# Tuning a minibinder against CobU

The target is a truncated form of the putative cobalamin biosynthesis protein CobU from Lachnoclostridium: MELVIGGRASGKLEYTMKVSGLAIDAVAESVIDETKQILNSLQDTIREWMKEDYSSLSDEEMITKYLGRLHGYIKKNPNCFIICDEVGLGVVPLEAIERSYREVVGRVLCELAKLSKKVHRVYYGIGAIIKDETNCTH

The starting design is an 88-residue minibinder: SVEGALAHIRELSEAEILEMVEIMEAGSETVDVSNDANYQDMLRKLQEVRGALQRLVDEDGMEHLRPYVPRLDRQIAKLKRRHAAANQ

Modelled complex:
């Protein structure tokens, strides 16, 4: 599995299709489709899941549940690409649900990075492979 | 567009801008310049980011970004030379 991260509108999908050689018909948009090798917009997937779960589950319970779903997808698609916005940059949100969303996405991405063969970071449609926690500050 | 690059860069921290420039330099060094579409795409991205950085310096007074402009100019020049050599 390969993880592709970057800011909103950084060109992550275009970059992913280029490096993978996969076309748009391989892309699932924010909803897990086990027949598709690219899962785009994981942050939106998590946001939709949290609409149901936020009122009844803790952050830890949500993280565990969502990682379970993603492990199922990865097991059926071991060479998949998962594309996600990096949330948690900038100003701390005022609303509790937005802080929880930021935490859940960040934690899910951290665990997915551990499972990944490669992590790509994308700026302005150009990406590089980042693998090494010694490069966590630039 | 330069406007699109400006919008993107305005969302970035100083550390992220450095990382972006480093990623662009590395990508420029490795792009297949014999493929004209790949060359033109890389050249456009370098020029747009370079133009956006220059405007942030000139218009917004972000003087700490000024050193990135000659770095990108060097990469643009190298990319053009590599493309010209590949078409010989």
């Amino acid at each position: 599995m390969e993880l592709v991260i970057g800011g909103r509108a950084s060109g992550k999908l275009e970059y992913t299709m280029k490096v993978s050689g996969l076309a748009i018909d391989a892309v699932a948009e924010s909803v897990i489709d086990e027949t598709k090798q690219i899962l785009n917009s994981l942050q939106d997937t998590i946001r939709e899941w949290m609409k149901e779960d936020y009122s009844s589950l803790s952050d830890e319970e949500m993280i565990t549940k969502y990682l379970g779903r993603l492990h199922g997808y990865i097991k059926k698609n071991p060479n998949c690409f998962i594309i996600c916005d990096e949330v948690g940059l900038g100003v701390v949100p005022l609303e509790a649900i937005e802080r929880s969303y930021r935490e859940v996405v960040g934690r899910v991405l951290c665990e997915l990075a551990k499972l990944s063969k490669k992590v790509h970071r994308v700026y302005y449609g150009i990406g590089a492979i980042i693998k090494d926690e010694t490069n966590c500050t630039h | 567009s330069v406007e699109g690059a400006l919008a993107h860069i305005r969302e970035l921290s100083e550390a992220e801008i450095l990382e972006m420039v480093e990623i662009m330099e590395a990508g420029s060094e490795t792009v297949d310049v014999s493929n004209d579409a790949n060359y033109q795409d890389m050249l456009r991205k370098l020029q747009e980011v370079r133009g956006a950085l220059q405007r942030l310096v000139d218009e917004d007074g972000m003087e700490h970004l000024r050193p990135y402009v000659p770095r990108l100019d060097r990469q643009i020049a190298k990319l053009k030379r590599r493309h010209a050599a590949a078409n010989q």

The site centers on the target's Arg121 to Ala128, where two strands are joined by a loop at Tyr124 and Gly125. Binder helix 1 meets target Tyr124 and Ser10, helix 2 lies against Arg121, Tyr123 and Ile126 to Ala128, and helix 3 covers Tyr124 to Ile126.

Every structure and binding change here is computed, with nothing measured in the lab. Each variant adds mutations to the running best, initially the starting design.

## 1. Met24→Arg and Glu48→Asn

Would the binder hold on more firmly with Met24→Arg and Glu48→Asn? No, its predicted hold is far weaker. Binder Met24 originally rests on target Ile126, and binder Glu48 hydrogen-bonds to target Tyr124. The variant cannot be placed reliably, so its contacts are unknown, though a charge beside an oily isoleucine is a plausible problem.

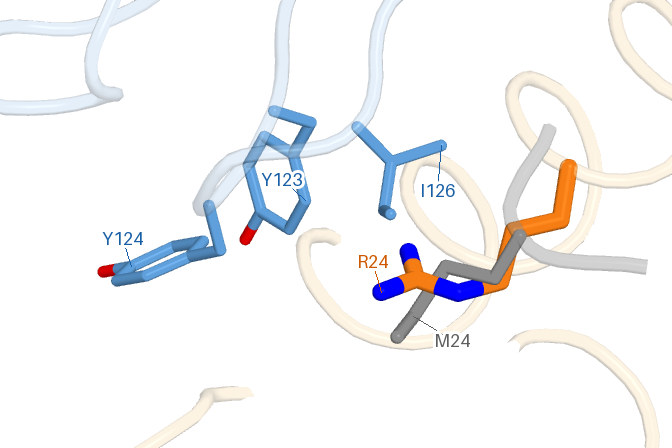
Met24→Arg near target Tyr123, Tyr124 and Ile126, with the old side chain gray, the new one orange and target residues blue. Only one of the repeated predictions is pictured each time, with dashes for its possible hydrogen bonds; only those that persist from model to model count as bonds in the text.

## 2. Leu12→Val and Ile23→Val

Would Leu12→Val and Ile23→Val loosen the binder's grip? Yes, the modelled grip loosens. Each side chain loses a carbon. Binder residue 12 lets go of target Tyr123, while residue 23 keeps that contact but trades target Ile126, Gly127 and Ala128 for Arg121. The binder shifts and loses two hydrogen bonds to target Tyr124, suggesting that the longer side chains help seat it.

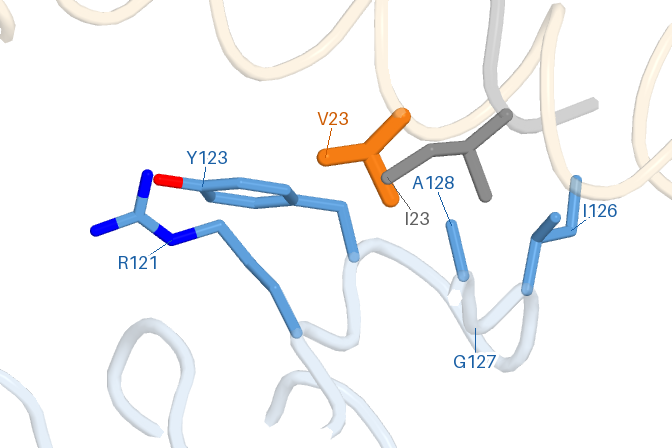
Ile23→Val with target Arg121, Tyr123, Ile126, Gly127 and Ala128.

## 3. Ala5→Trp and Glu48→Phe

Should Ala5→Trp with Glu48→Phe be avoided? Yes, predicted binding drops. Both new rings touch target Tyr124, but phenylalanine cannot make glutamate's hydrogen bond to it. Binder Ser1 and His8 lose their bonds to that residue too. Aromatic bulk seems a poor exchange for these polar links.

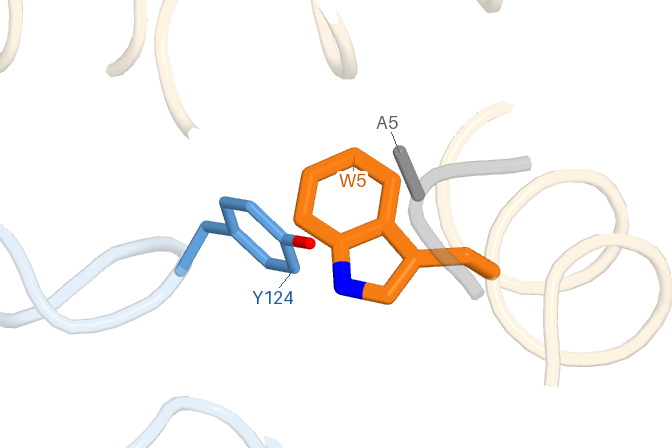
Ala5→Trp beside target Tyr124, with the old binder laid onto the new pose.

## 4. His8→Glu and Glu22→Asn

Would His8→Glu and Glu22→Asn give a firmer hold? No, the computed hold is about the same. Like histidine, binder Glu8 touches target Ser10 and Tyr124 and hydrogen-bonds to the latter's backbone, which may explain the tolerance. Binder residue 22 has no lasting target contact in either form. The starting design remains the running best.

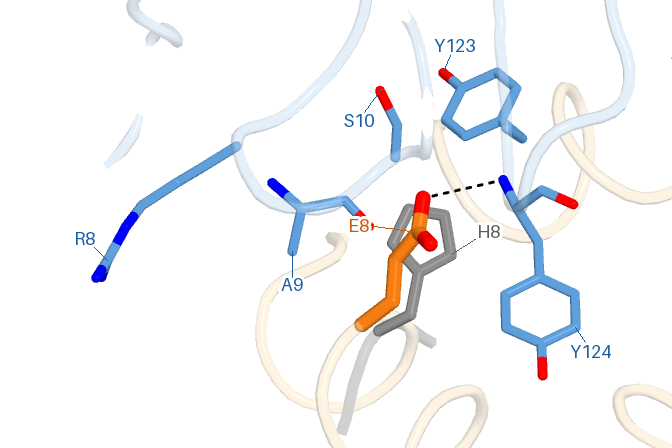
His8→Glu among target Arg8, Ala9, Ser10, Tyr123 and Tyr124.

## 5. Ala5→Val and His8→Val

If the variant with Ala5→Val and His8→Val were made, would it lose grip? Yes, it is predicted to lose a great deal. Both original residues lie against target Tyr124, and no dependable pose emerges without them. Valine cannot supply histidine's side-chain hydrogen bond, and its branching near the backbone suits helices poorly, so either effect could contribute.

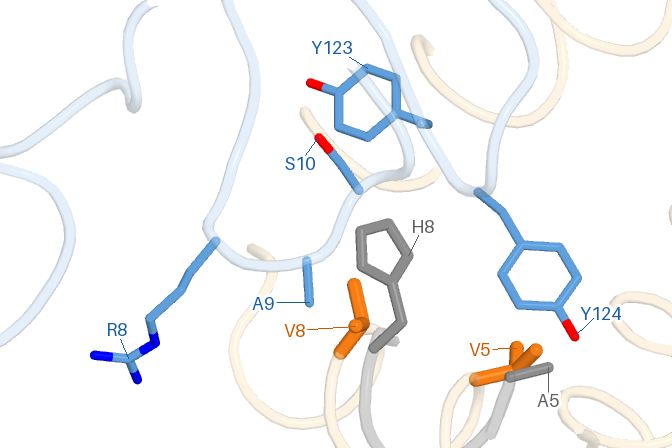
His8→Val and Ala5→Val laid onto the earlier design's pose, near target Ser10, Tyr123 and Tyr124.

## 6. His8→Tyr and Glu19→Gln

Is His8→Tyr with Glu19→Gln a pair to avoid? No, it boosts predicted binding, and both mutations enter the running best. Binder Tyr8 preserves histidine's packing and its bond to the backbone of target Tyr124, using a larger ring. Binder Gln19 gives up the salt bridge to target Arg121 but still touches it and bonds to Tyr123.

Elsewhere, binder Glu16 gains contact with target Leu89, and binder Ile23 exchanges target Ile126 for Arg121. A better overall fit may be responsible, though neither mutation can take the credit alone.

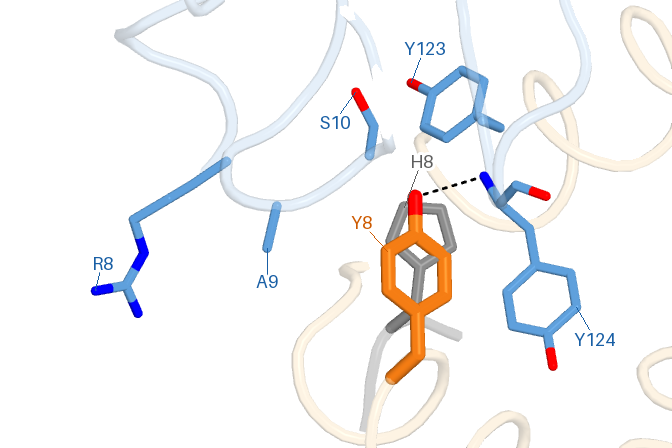
His8→Tyr among target Arg8, Ala9, Ser10, Tyr123 and Tyr124.

## 7. Glu16→Leu and Met42→Trp

Would the binder cling more tightly with Glu16→Leu and Met42→Trp? No, far less tightly, according to the prediction. In the running best, binder Glu16 meets target Leu89 and binder Met42 meets target Ile126. The variant's placement is too uncertain to show what replaces these contacts. Rigid tryptophan may not fit where flexible methionine does, but the leucine could also be at fault.

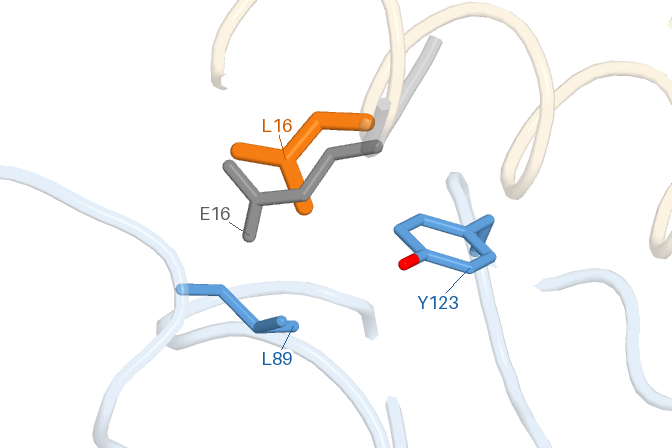
Glu16→Leu laid onto the earlier design's pose, beside target Leu89 and Tyr123.

## 8. Tyr8→Glu and Gln19→Glu

Would Tyr8→Glu and Gln19→Glu cost the binder grip? Yes, its grip is expected to loosen. Binder Glu19 restores the salt bridge to target Arg121, and binder Glu8 still bonds to the backbone of target Tyr124. However, the binder's contacts from residue 8 to target Ser10 and from Glu16 to target Leu89 disappear. The recovered charge pair apparently does not make up for the lost packing.

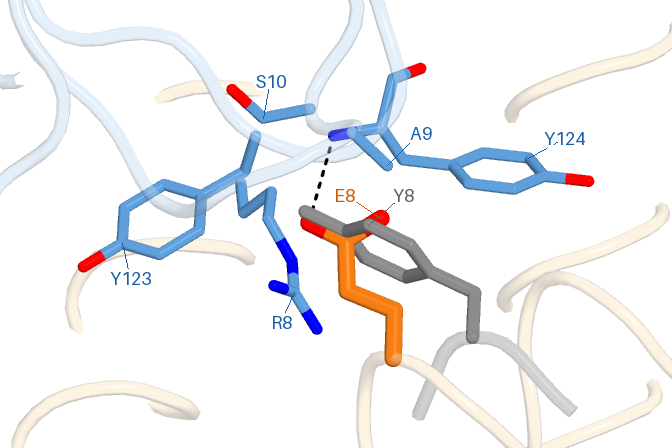
Tyr8→Glu with target Ser10, Tyr123 and Tyr124.

## 9. Ser1→Tyr and Asp41→Glu

Should Ser1→Tyr and Asp41→Glu be left out? Yes, together they lower computed binding. The backbone of binder Ser1 hydrogen-bonds to target Tyr124, whereas its replacement only grazes that residue. Binder residue 41 just brushes target Lys18 at either length, so the missing bond is the likelier explanation.

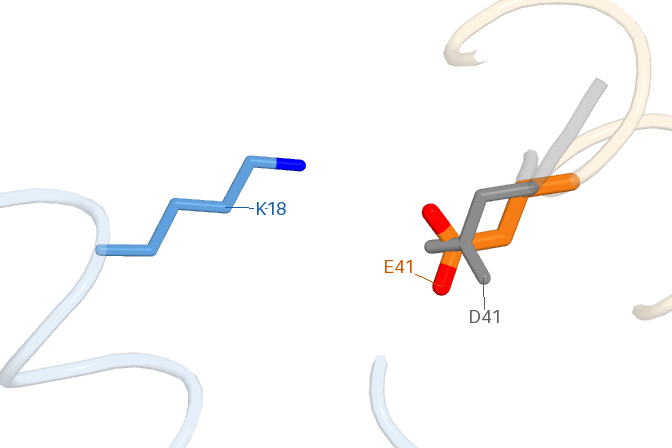
Asp41→Glu beside target Lys18.

## 10. Gln19→Asp and Glu22→Arg

With Gln19→Asp and Glu22→Arg, would the binder hold more firmly? Yes, the predicted hold is firmer, and this variant becomes the running best. Binder Asp19 forms a salt bridge with target Arg121 while keeping the hydrogen bond and packing at target Tyr123. This time the charge pair comes with no contacts lost elsewhere. Binder Arg22 makes no steady contact with the target, but it could contribute through helix stability or overall charge.

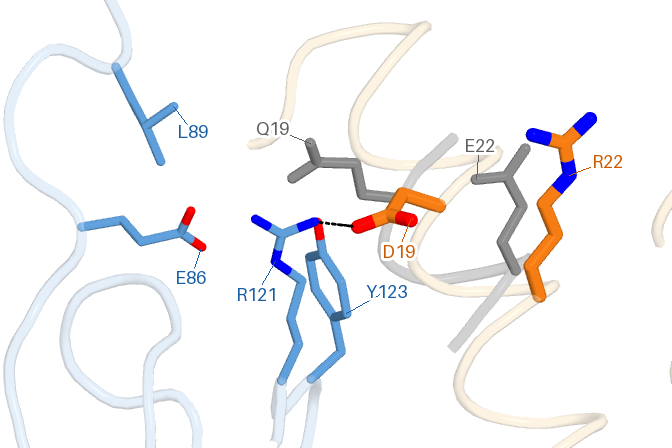
Gln19→Asp and Glu22→Arg with target Glu86, Leu89, Arg121 and Tyr123.

## 11. Arg22→Glu and Met24→Tyr

Would the grip slacken with Arg22→Glu and Met24→Tyr? Yes, the modelled grip weakens sharply. Binder Tyr24 stays on target Ile126 and adds bonds to the backbone of target Tyr123 and Tyr124. Meanwhile, binder Tyr8 loses its bond to that backbone, and binder Glu16 and Ile23 leave target Leu89 and Arg121, respectively. The new ring may unsettle its neighbors, although the charge reversal at binder residue 22 could matter even without direct contact.

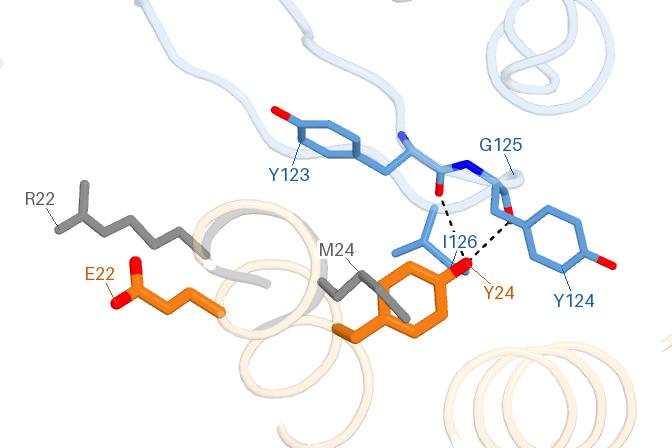
Met24→Tyr and Arg22→Glu with target Tyr123, Tyr124, Gly125 and Ile126.

## 12. Tyr8→Asp and Gly27→Thr

Should a design steer clear of Tyr8→Asp with Gly27→Thr? Yes, predicted binding falls steeply. Binder Asp8 touches only target Ala9, apparently too short to reproduce tyrosine's packing or its bond to the backbone of target Tyr124. Binder Thr27 gains contact with target Ile126, but binder Glu16 ends up near target Glu86, where like charges may repel.

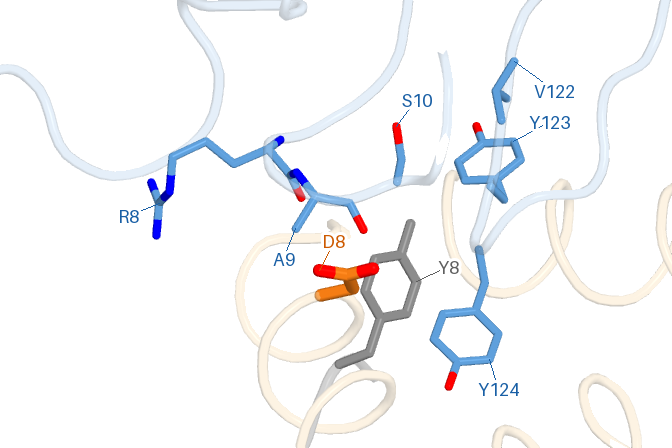
Tyr8→Asp with target Ala9, Ser10, Tyr123 and Tyr124.

## 13. Glu16→Leu and Lys45→Ala

Would Glu16→Leu and Lys45→Ala strengthen the hold? No, the computed hold is much weaker. Binder Lys45 normally lies along target Tyr124, Gly125 and Ile126 and bonds to the glycine's backbone, a job alanine's methyl group cannot do. No reliable pose is found, however. That is also true of variant 7, so their shared Glu16→Leu is a suspect as well.

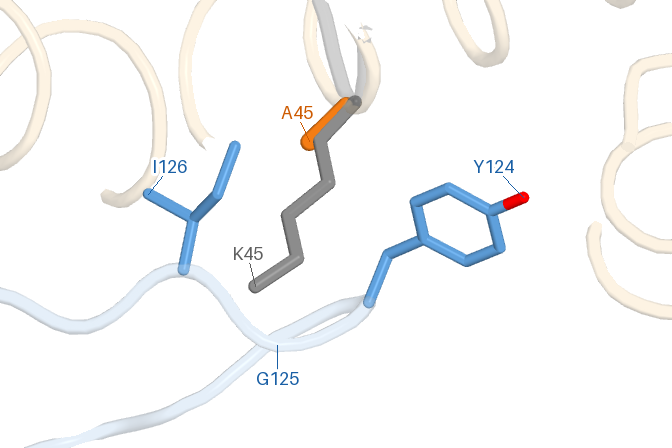
Lys45→Ala laid onto the earlier design's pose, beside target Tyr124, Gly125 and Ile126.

## 14. Asp19→Gln and Glu48→Tyr

Would a variant with Asp19→Gln and Glu48→Tyr lose grip? Yes, a large loss is predicted. Binder Gln19 replaces the salt bridge to target Arg121 with a hydrogen bond. Binder Tyr48 touches target Tyr124 without bonding to it, and binder Tyr8 loses its bond there too. Since variant 6 accommodates Gln19, the change at position 48 may carry much of the cost.

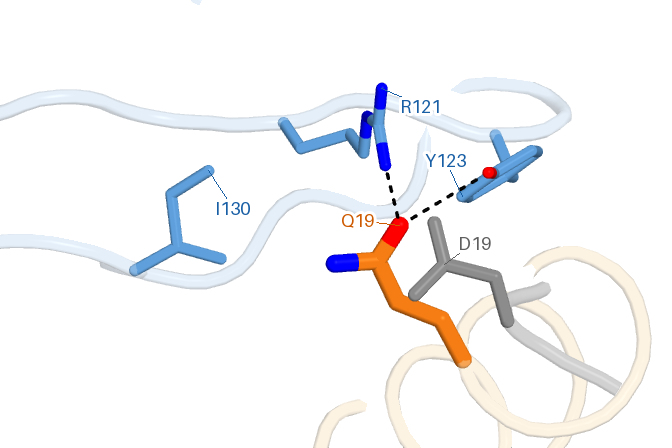
Asp19→Gln with target Arg121, Tyr123 and Ile130.

## 15. Ile23→Ala and Glu48→Asp

Is Ile23→Ala with Glu48→Asp best avoided? Yes, modelled binding drops a long way. Binder Asp48 keeps the bond and packing at target Tyr124, but binder Ala23 only skims the strands that isoleucine covers. The salt bridge from binder Asp19 and the hydrogen bond from binder Tyr8 also vanish, suggesting that isoleucine's bulk supports contacts beyond its own.

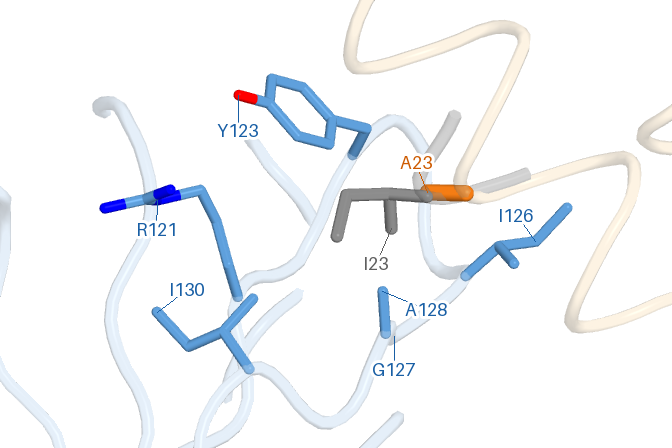
Ile23→Ala with target Arg121, Tyr123, Ile126, Gly127 and Ala128.

## 16. Tyr8→Leu and Glu16→Asp

Would Tyr8→Leu and Glu16→Asp secure the binder more firmly? No, it is expected to hold far less firmly. Binder Leu8 touches only target Tyr124 and has no polar tip to bond with it. The shorter binder Asp16 scarcely reaches target Leu89, and binder Asp19 parts from target Tyr123. Lost reach at both mutated positions may contribute.

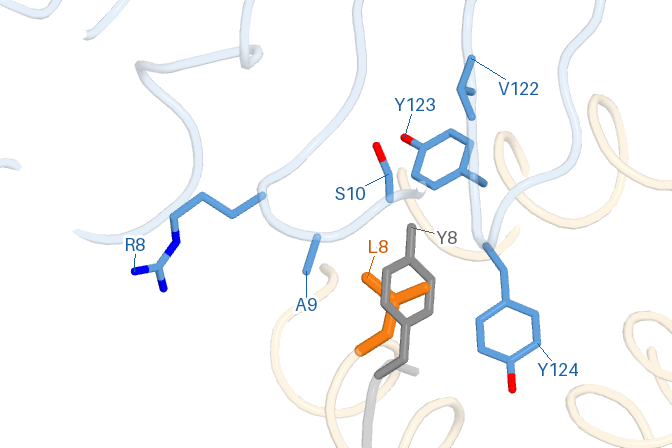
Tyr8→Leu with target Ser10, Val122, Tyr123 and Tyr124.

## 17. Ile23→Ala and Lys45→Arg

Would Ile23→Ala and Lys45→Arg weaken the grip? Yes, the predicted grip is far looser. Binder Arg45 keeps lysine's packing, moves its backbone bond from target Gly125 to Tyr124, and adds a salt bridge to target Glu14. Yet binder Ala23 retains only target Tyr123, and binder Asp19 loses both its salt bridge and its hydrogen bond. The resemblance to variant 15 points toward the alanine.

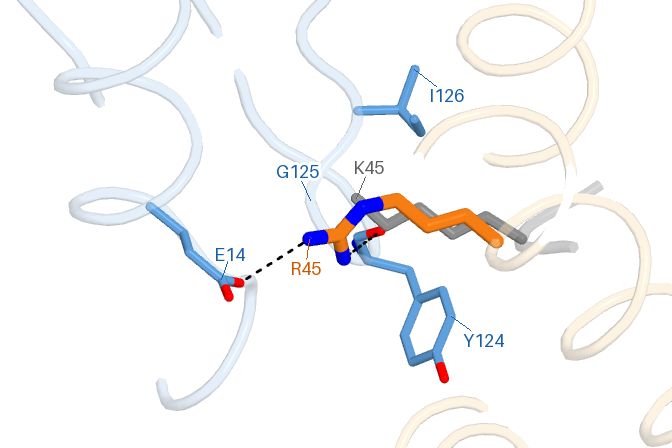
Lys45→Arg with target Glu14, Tyr124, Gly125 and Ile126.

## What this target wants from a binder

The overall best is variant 10, which differs from the start by His8→Tyr, Glu19→Asp and Glu22→Arg. It is predicted to bind far better than the starting design, and its interface is modelled with confidence.

Its sequence is: SVEGALAYIRELSEAEILDMVRIMEAGSETVDVSNDANYQDMLRKLQEVRGALQRLVDEDGMEHLRPYVPRLDRQIAKLKRRHAAANQ

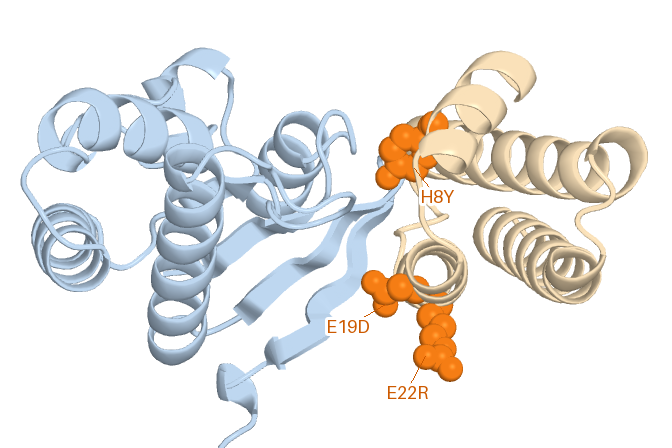
The final complex, with the target pale blue, the binder pale orange and side chains that differ from the start as orange spheres.

Because the mutations come in pairs, preferences at single positions are inferences. Around target Tyr124, the predictions favor packing combined with hydrogen bonds. Binder position 8 suits a side chain with enough reach and a polar tip to meet the target's backbone: tyrosine appears best, with histidine and glutamate workable. The binder's Ser1 backbone, Glu48 and Lys45 add bonds to the same loop, while its small Ala5 and Val49 pack alongside.

Along the strands, the predictions favor binder Asp19 facing target Arg121 and Tyr123, with a full-sized hydrophobic Ile23 next to it. The best design also keeps flexible methionines, with binder Met20 on target Tyr123 and binder Met24 and Met42 on target Ile126, plus binder Glu16 reaching target Leu89.

On the binder, the predictions argue against short or nonpolar residues at 8, a smaller side chain at 23, aromatic rings at 48, leucine or aspartate at 16, and added bulk at 5, 24 or 42. Even a new hydrogen bond or salt bridge tends to be a poor trade when existing contacts are lost with it.